Editing a nanobody against a Lancefieldella phage protein

An aspartate sits on a helix in the middle of this binding site, with a glutamate one turn before it and a methionine one turn after. The target is a phage protein from Lancefieldella, possibly a single domain of it, and the binder is a 115-residue nanobody. Every structure and binding effect described here is predicted by computation, and none has been measured.

Target sequence: MADFTFEVDGTTYELLYAEKRVEMAETAMGNKSIISVFTAQPTLRETKTIFAYGIRESGQSAWVNPTQAIELAGKYLQEHGYAQMIEAVSDSLMKDCGFLFR

Starting nanobody: EVQLVESGGGLVQTGDSLRLSCAASGSDVNSYSMAWFRQAPGKQRELVARVHPSGRTVYADFAKVRFTISRDTAKQTVYLQMSSLRPEDTAVYYCAVVYGLIPYWGQGTQVTVSS

Predicted structure:
């Protein structure tokens, strides 16, 4: 169960990372390891991409499509800032993807 | 270089409370998240709780009710207050400074909860 949620225009979204979503984010970043990206301080584009691939509307089973997800990530960034965005991604990855830490 | 000194572990009885401490030295760790992880025998290491520089906290589901993480930034120290301890909480508890996604581990402190 996801602990992180946010609202855009009255709709509640959550971050949830399945293994496949992490792989898709890595592919979207040009086949970069998500571990390496965070070790090297992710770029703004990398951070938005990773955030976007975790976005699911609360109460829905499917993740938000990539185009809409990037737009939502941008709105989150504008409202909350880069530091909070990084924290949200880091927290969600740590809770959902324990295999990254073994 | 960061050094982490964990303390407060030990043998306690079911229902007891215990407070773990982790003092960080040698660098500015206040700019990074700190966390507690645990590893029970035969199991993988798992997040217990995390506290960010912003003060935001995150808890694993098993910890949300019974455990509290806190941070004293002046002392560069993170605490884990554990209450209503159960035998399944028996584990080595590790303090960590988290650089992005990569934890830098302490040596760990043993917590043993007897029935």

Residues are numbered sequentially along each chain, without an antibody numbering scheme. That aspartate is the target's Asp91. In the starting model, it and nearby Glu87 and Ser90 face the binder's CDR2 loop, including Arg50, His52 and Arg56. The binder's CDR3 covers a greasier surface that includes the target's Ile35, Phe38, Leu93, Met94 and Phe101. Each candidate is made from the current lead, the best design so far, and compared with it.

Candidate 1. H52N, in CDR2, is predicted to be deleterious. The binder's His52 lies against the target's Glu87 and Asp91 and hydrogen-bonds to the latter. Asparagine can also donate hydrogen bonds, but it is shorter and has no ring, so it may fit this spot less well. The variant's placement is too uncertain to confirm that. The starting design remains the lead.

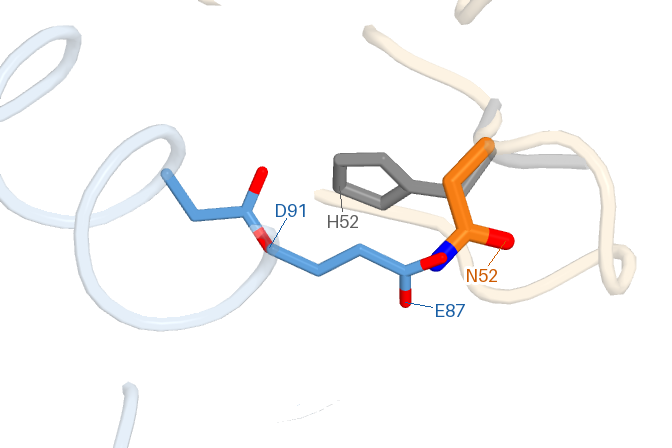
H52N laid onto the earlier pose near target Glu87 and Asp91, with the old side chain gray, the new one orange and target residues blue. In every panel, a dashed line is a polar contact in that particular model; some don't hold up in repeat predictions, and the text doesn't count them.

Candidate 2. With I102W, in CDR3, predicted affinity increases. The binder's Ile102 touches only the target's Ile35, whereas tryptophan also reaches Phe38, Leu100 and Phe101. Its broad ring plausibly covers more of this hydrophobic patch. Contacts shift elsewhere too: binder Leu47 meets target Lys95 and binder Pro103 meets Met94, while hydrogen bonds from binder Gln44 and Ser54 disappear. This becomes the current lead.

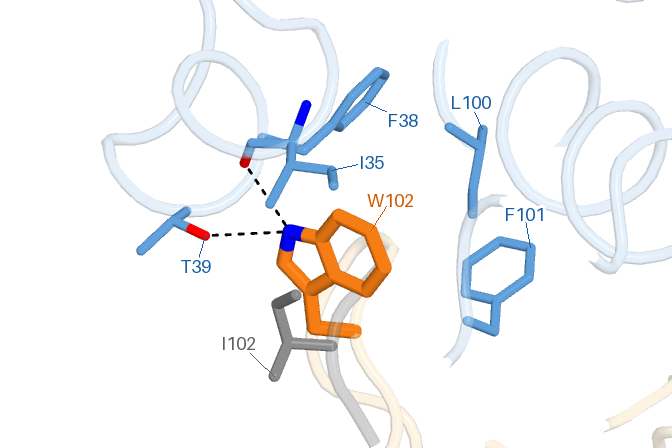
I102W among target Ile35, Phe38, Leu100 and Phe101.

Candidate 3. R50S, in CDR2, makes predicted binding weaker. The binder's Arg50 hydrogen-bonds to the target's Ser90, forms a salt bridge with Asp91 and rests against Met94. Serine has neither the charge nor the reach to do all of this, a likely explanation, though the variant cannot be positioned reliably. Arg50 stays.

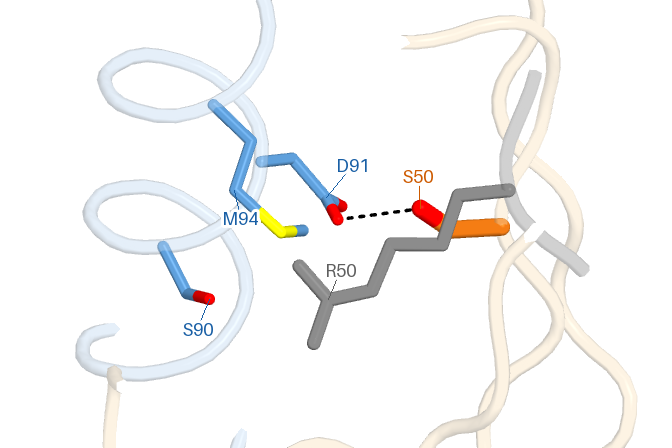
R50S beside target Ser90, Asp91 and Met94.

Candidate 4. V58G+Y59W, both in CDR2, is far inferior by the score. In the lead, binder Val58 only grazes the target's Asp3 and Asp91, and binder Tyr59 brushes Asp3 and Lys95. Such light contacts do not explain so large a drop, and the new complex is uncertain. Glycine might loosen the backbone, or tryptophan might crowd its neighbors. Neither edit is kept.

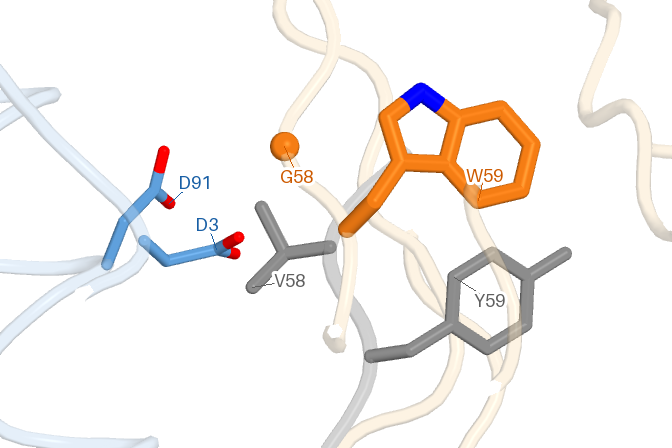
V58G+Y59W with target Asp3 and Asp91.

Candidate 5. H52R is predicted to be strongly deleterious. In the current lead, the binder's His52 hydrogen-bonds to both Glu87 and Asp91 of the target. A positive charge looks well suited to these acids, yet no dependable binding arrangement emerges. Arginine is long and flexible, and may be a poor substitute for a compact ring between the binder's Arg50 and Arg56. The lead is unchanged.

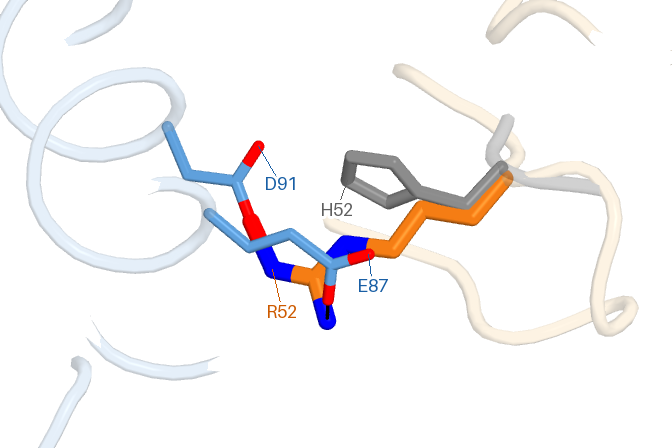
H52R near target Glu87 and Asp91.

Candidate 6. Predicted affinity decreases with R50K+R56N, both in CDR2. The binder's Lys50 preserves the links that arginine makes to the target's Ser90, Asp91 and Met94. Asn56, however, gives up Arg56's salt bridges to Glu87 and Asp91 and finds no lasting partner. Binder Trp102 also slips off target Phe38. The missing salt bridges are the likeliest cause, although the edits are not separated. Both arginines stay.

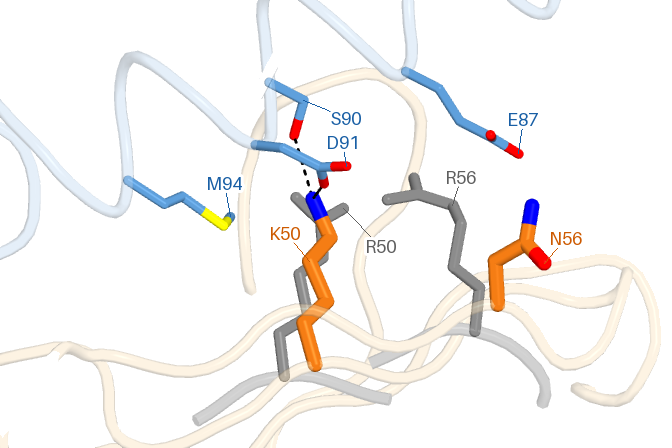
R50K+R56N facing target Glu87, Ser90, Asp91 and Met94.

Candidate 7. For H52S+W102Q, predicted binding is much weaker. Serine removes the binder's ring next to the target's Glu87 and Asp91, while glutamine puts a polar amide where tryptophan covers Ile35, Phe38, Leu100 and Phe101. Either could be costly, and with the variant's position unresolved, the loss cannot be divided between them. The pair is dropped.

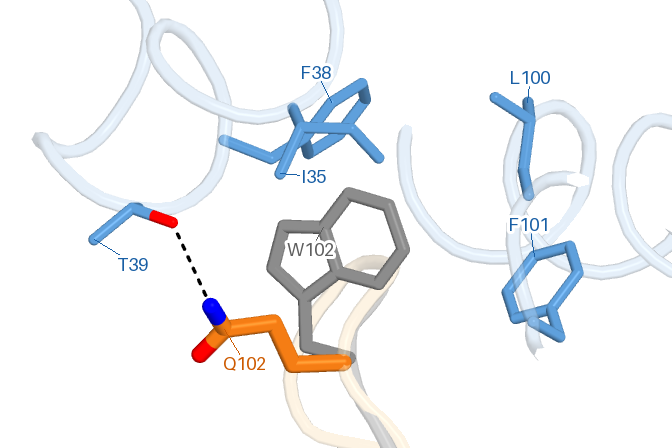
W102Q with target Ile35, Phe38, Leu100 and Phe101.

Candidate 8. P103K, in CDR3, brings a large decrease in predicted affinity. The binder's Pro103 nestles against the target's Met94 and Phe101, and its ring restricts the loop's backbone. Lysine would relax that restraint and bring a charge to a nonpolar surface. Both are plausible costs, but there is no trustworthy model of this complex to check. Proline is retained.

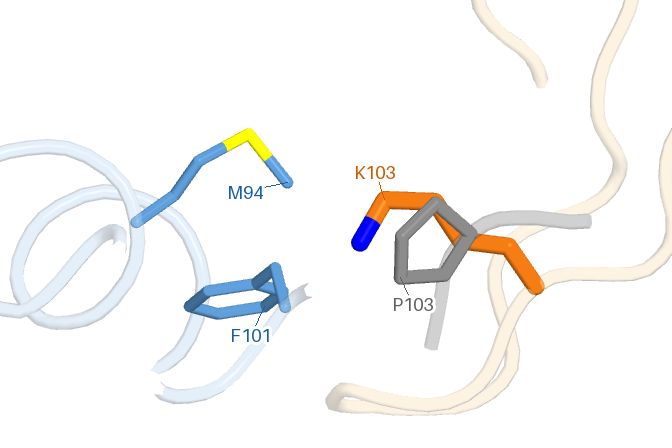
P103K next to target Met94 and Phe101.

Candidate 9. G100L, in CDR3, is predicted to be beneficial. The binder's Gly100 has no side chain and makes only faint contact with the target's Ser90. Leucine reaches Ala40 and Gln41, and its backbone hydrogen-bonds to Ser90. Binder Trp102 also gains a hydrogen bond to the backbone of target Phe38, while binder Pro103 leaves Met94. The leucine appears to fill space that glycine leaves empty, and it joins the current lead.

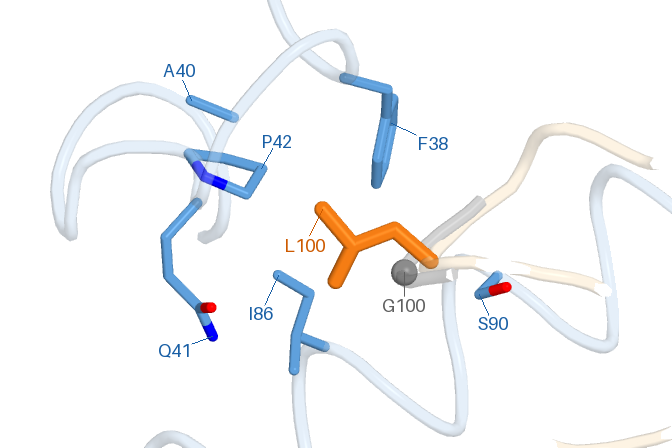
G100L amid target Phe38, Ala40, Gln41, Ile86 and Ser90.

Candidate 10. H52N+W102R proves far inferior by the score. The edits replace the binder's histidine at the target's Glu87 and Asp91 and its tryptophan at Ile35, Phe38 and Phe101, and the resulting complex is poorly defined. H52N is already unfavorable alone in an earlier background. A charged arginine on the hydrophobic patch may add to the penalty, but it is not tested separately. The lead stands.

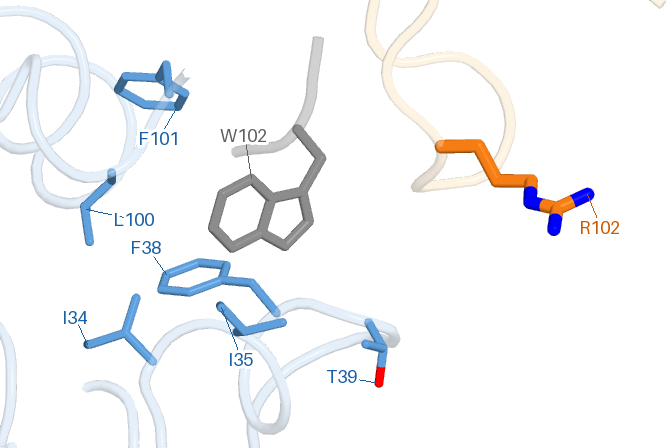
W102R laid onto the earlier pose, with target Ile35, Phe38 and Phe101.

Candidate 11. With D28N+W102I, predicted binding is stronger. Binder position 28, in CDR1, makes no consistent contact as either residue. The restored Ile102 touches the target's Phe38 but gives up tryptophan's other contacts. Meanwhile, binder Tyr99 gains a hydrogen bond to target Gln41, and binder Leu100 moves onto Ile86, losing Ala40 and its bond to Ser90. CDR3 may settle differently now that leucine is present, or removing a negative charge may help near an acidic site. Neither edit can take sole credit, and both are carried forward.

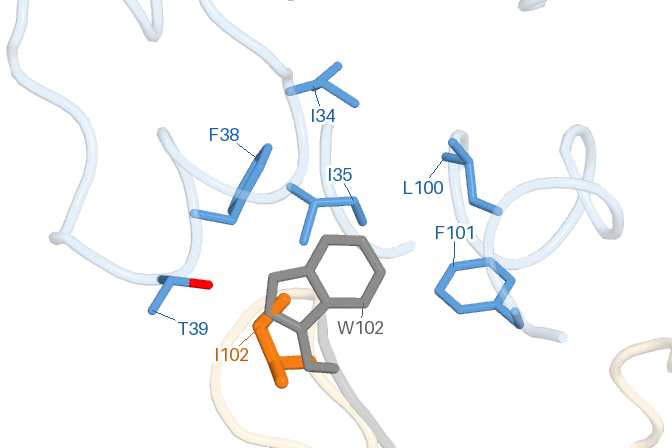
W102I beside target Ile35, Phe38, Thr39 and Phe101.

Candidate 12. S31N, in CDR1, is predicted to be neutral. Neither serine nor asparagine at this binder position keeps in touch with the target, so exchanging one small polar group for another probably leaves the interface alone. The current lead keeps Ser31.

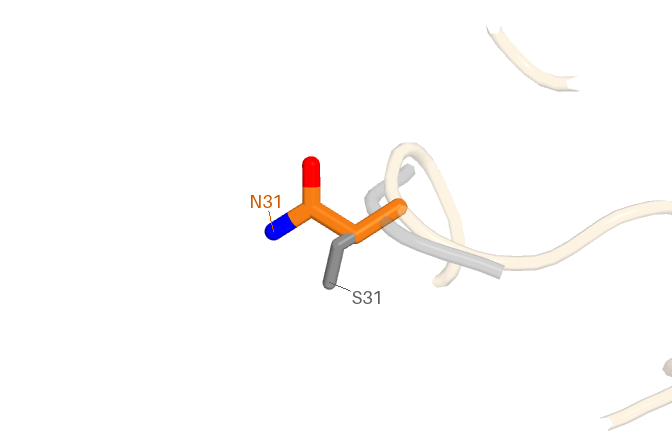
S31N, with no target residue close enough to be drawn.

Candidate 13. Predicted affinity decreases sharply with R56V. The binder's Arg56 lies along the target's Glu87 and forms salt bridges with it and Asp91. Short, uncharged valine cannot supply these, and the variant finds no convincing placement. Because this edit comes alone, it supports the suspicion that losing Arg56 hurts candidate 6. Arginine stays.

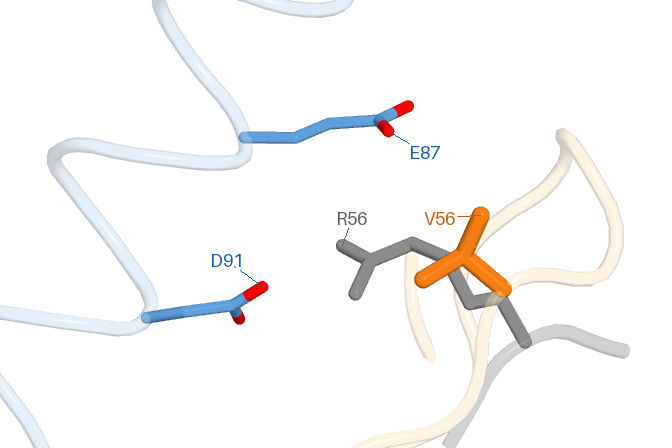
R56V near target Glu87 and Asp91.

Candidate 14. Y59F+Y99D is superior by the score. In CDR2, the binder's Phe59 skims the target's Asp3 and Lys95 just as tyrosine does. In CDR3, Asp99 loses tyrosine's hydrogen bond to target Gln41 and keeps only a glancing contact. The contacts do not account for the gain, and the two edits cannot be told apart. Both enter the current lead.

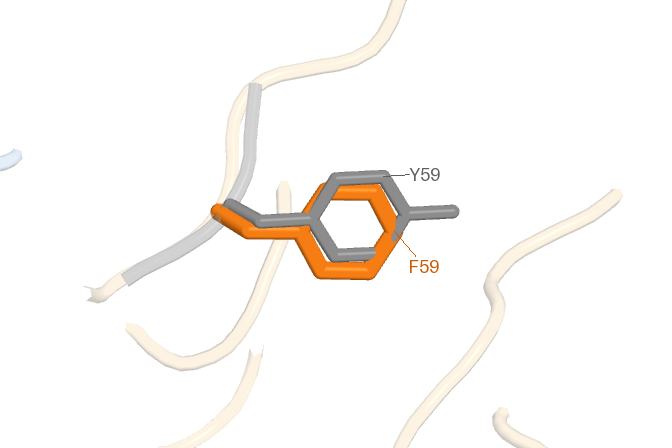
Y59F, with no target residue near enough to appear.

Candidate 15. R50L+L100F leads to weaker predicted binding. The binder's Leu50 still touches the target's Met94 but loses the hydrogen bond to Ser90 and the salt bridge to Asp91. Binder Phe100 keeps leucine's contacts with Phe38 and Ile86 and extends to Glu87 and Ser90, while binder His52 loses its hydrogen bond to Glu87. The lost polar links probably outweigh any added surface, though phenylalanine's own effect is unknown. Neither edit is adopted.

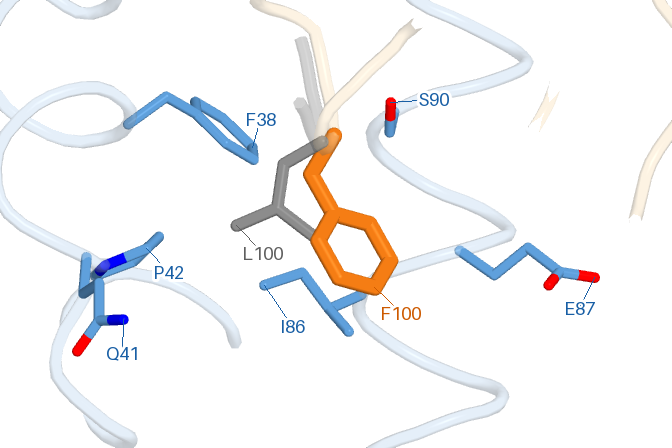
L100F among target Phe38, Ile86, Glu87 and Ser90.

Candidate 16. R50Y+V98I is predicted to be highly deleterious. The binder's Arg50 and Val98, the latter in CDR3, both rest against the target's Met94. Tyrosine removes the charge that pairs with Asp91, and isoleucine adds bulk to an existing contact. Lost charge and crowding are both possible causes, but the modelled complex is too doubtful to decide. The lead does not change.

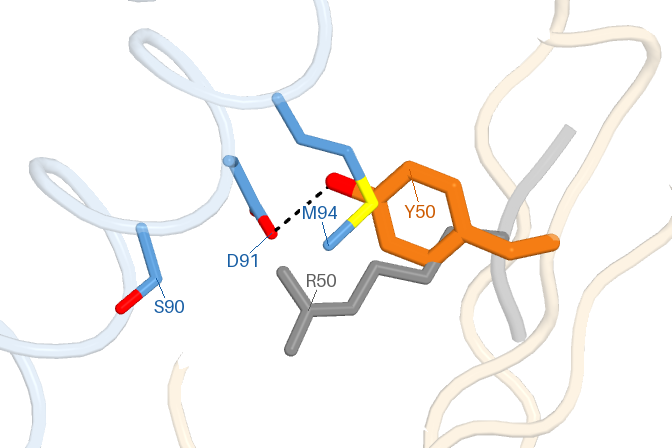
R50Y with target Ser90, Asp91 and Met94.

Candidate 17. Under R50V, predicted binding is far weaker. The binder's Val50 holds on to the target's Met94 but has no polar group for Ser90 or Asp91. Binder Leu101 also loses Met94, and binder Arg45 loses target Arg102. This single edit suggests that hydrophobic contact alone is not enough at position 50. Arg50 remains.

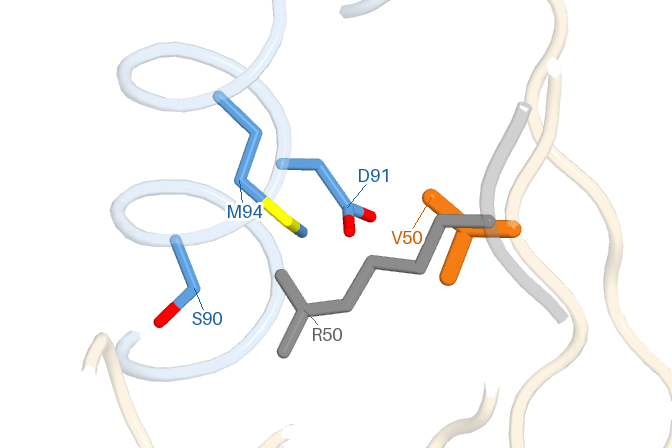
R50V facing target Ser90, Asp91 and Met94.

Candidate 18. H52R, now in the current lead's background, again causes a large decrease in predicted affinity. This time its contacts are visible. In place of histidine's hydrogen bonds to the target's acids, the binder's Arg52 forms salt bridges with Glu87 and Asp91 and hydrogen-bonds to Ser90 and the Glu87 backbone. Binder Arg56 stops lying against Glu87. These contacts do not explain the drop, although three clustered arginines might compete for the same acids. His52 stays.

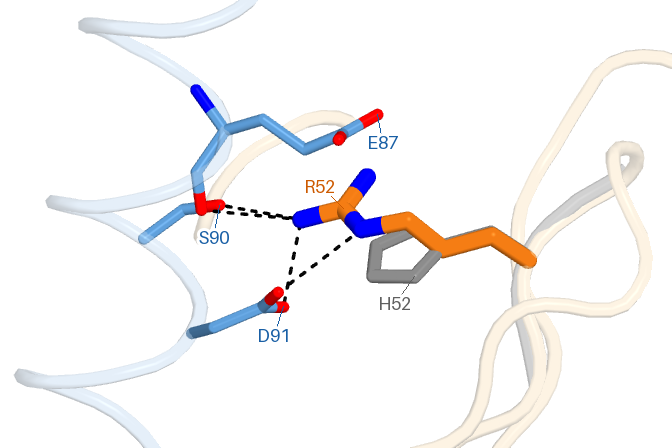
H52R with target Glu87, Ser90 and Asp91.

The best design overall is candidate 14, which is far superior to the start by the score and has a confidently modelled interface. It carries D28N+Y59F+Y99D+G100L, with position 102 back at its original isoleucine.

Final nanobody: EVQLVESGGGLVQTGDSLRLSCAASGSNVNSYSMAWFRQAPGKQRELVARVHPSGRTVFADFAKVRFTISRDTAKQTVYLQMSSLRPEDTAVYYCAVVDLLIPYWGQGTQVTVSS

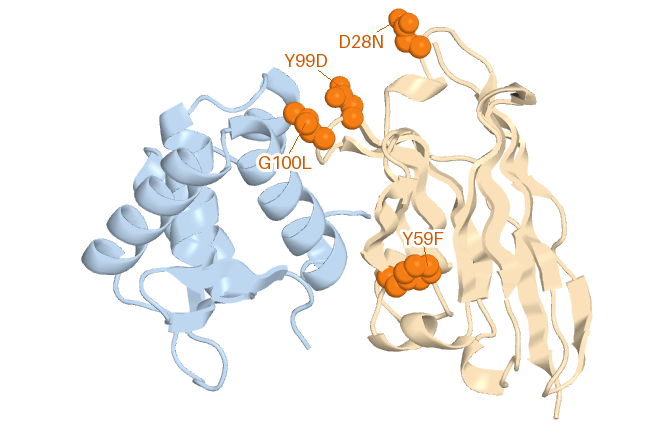
The final complex, with the target pale blue, the binder pale orange and side chains that differ from the start as orange spheres.

Against the target's Glu87, Ser90 and Asp91, the predictions favor long, positively charged side chains at binder positions 50 and 56, with a compact histidine at 52. Arginine is the best-supported choice at both 50 and 56. Every candidate that alters one of these three residues fares worse, even when the new side chain adds salt bridges.

Against the target's Phe38, Ile86, Leu93, Met94 and Phe101, the predictions favor a nonpolar face on CDR3, made of Val98, Leu100, Leu101, Ile102 and Pro103. Leucine is preferred to glycine at 100. Position 102 accepts isoleucine or tryptophan, and the better choice may depend on its neighbors. The binder's framework Phe37, Leu47 and Trp105 extend this face, while its Asp61 and Lys64 pair with the target's Lys95 and Asp3, though none of these is varied.

The predictions argue against uncharged residues at binder positions 50 and 56, arginine or small polar residues at 52, and lysine at 103. Polar or charged residues at 102 also look unpromising, but they appear only alongside edits to His52. Peripheral positions 28, 31, 59 and 99 leave some room for change, with effects that their contacts alone do not reliably foretell.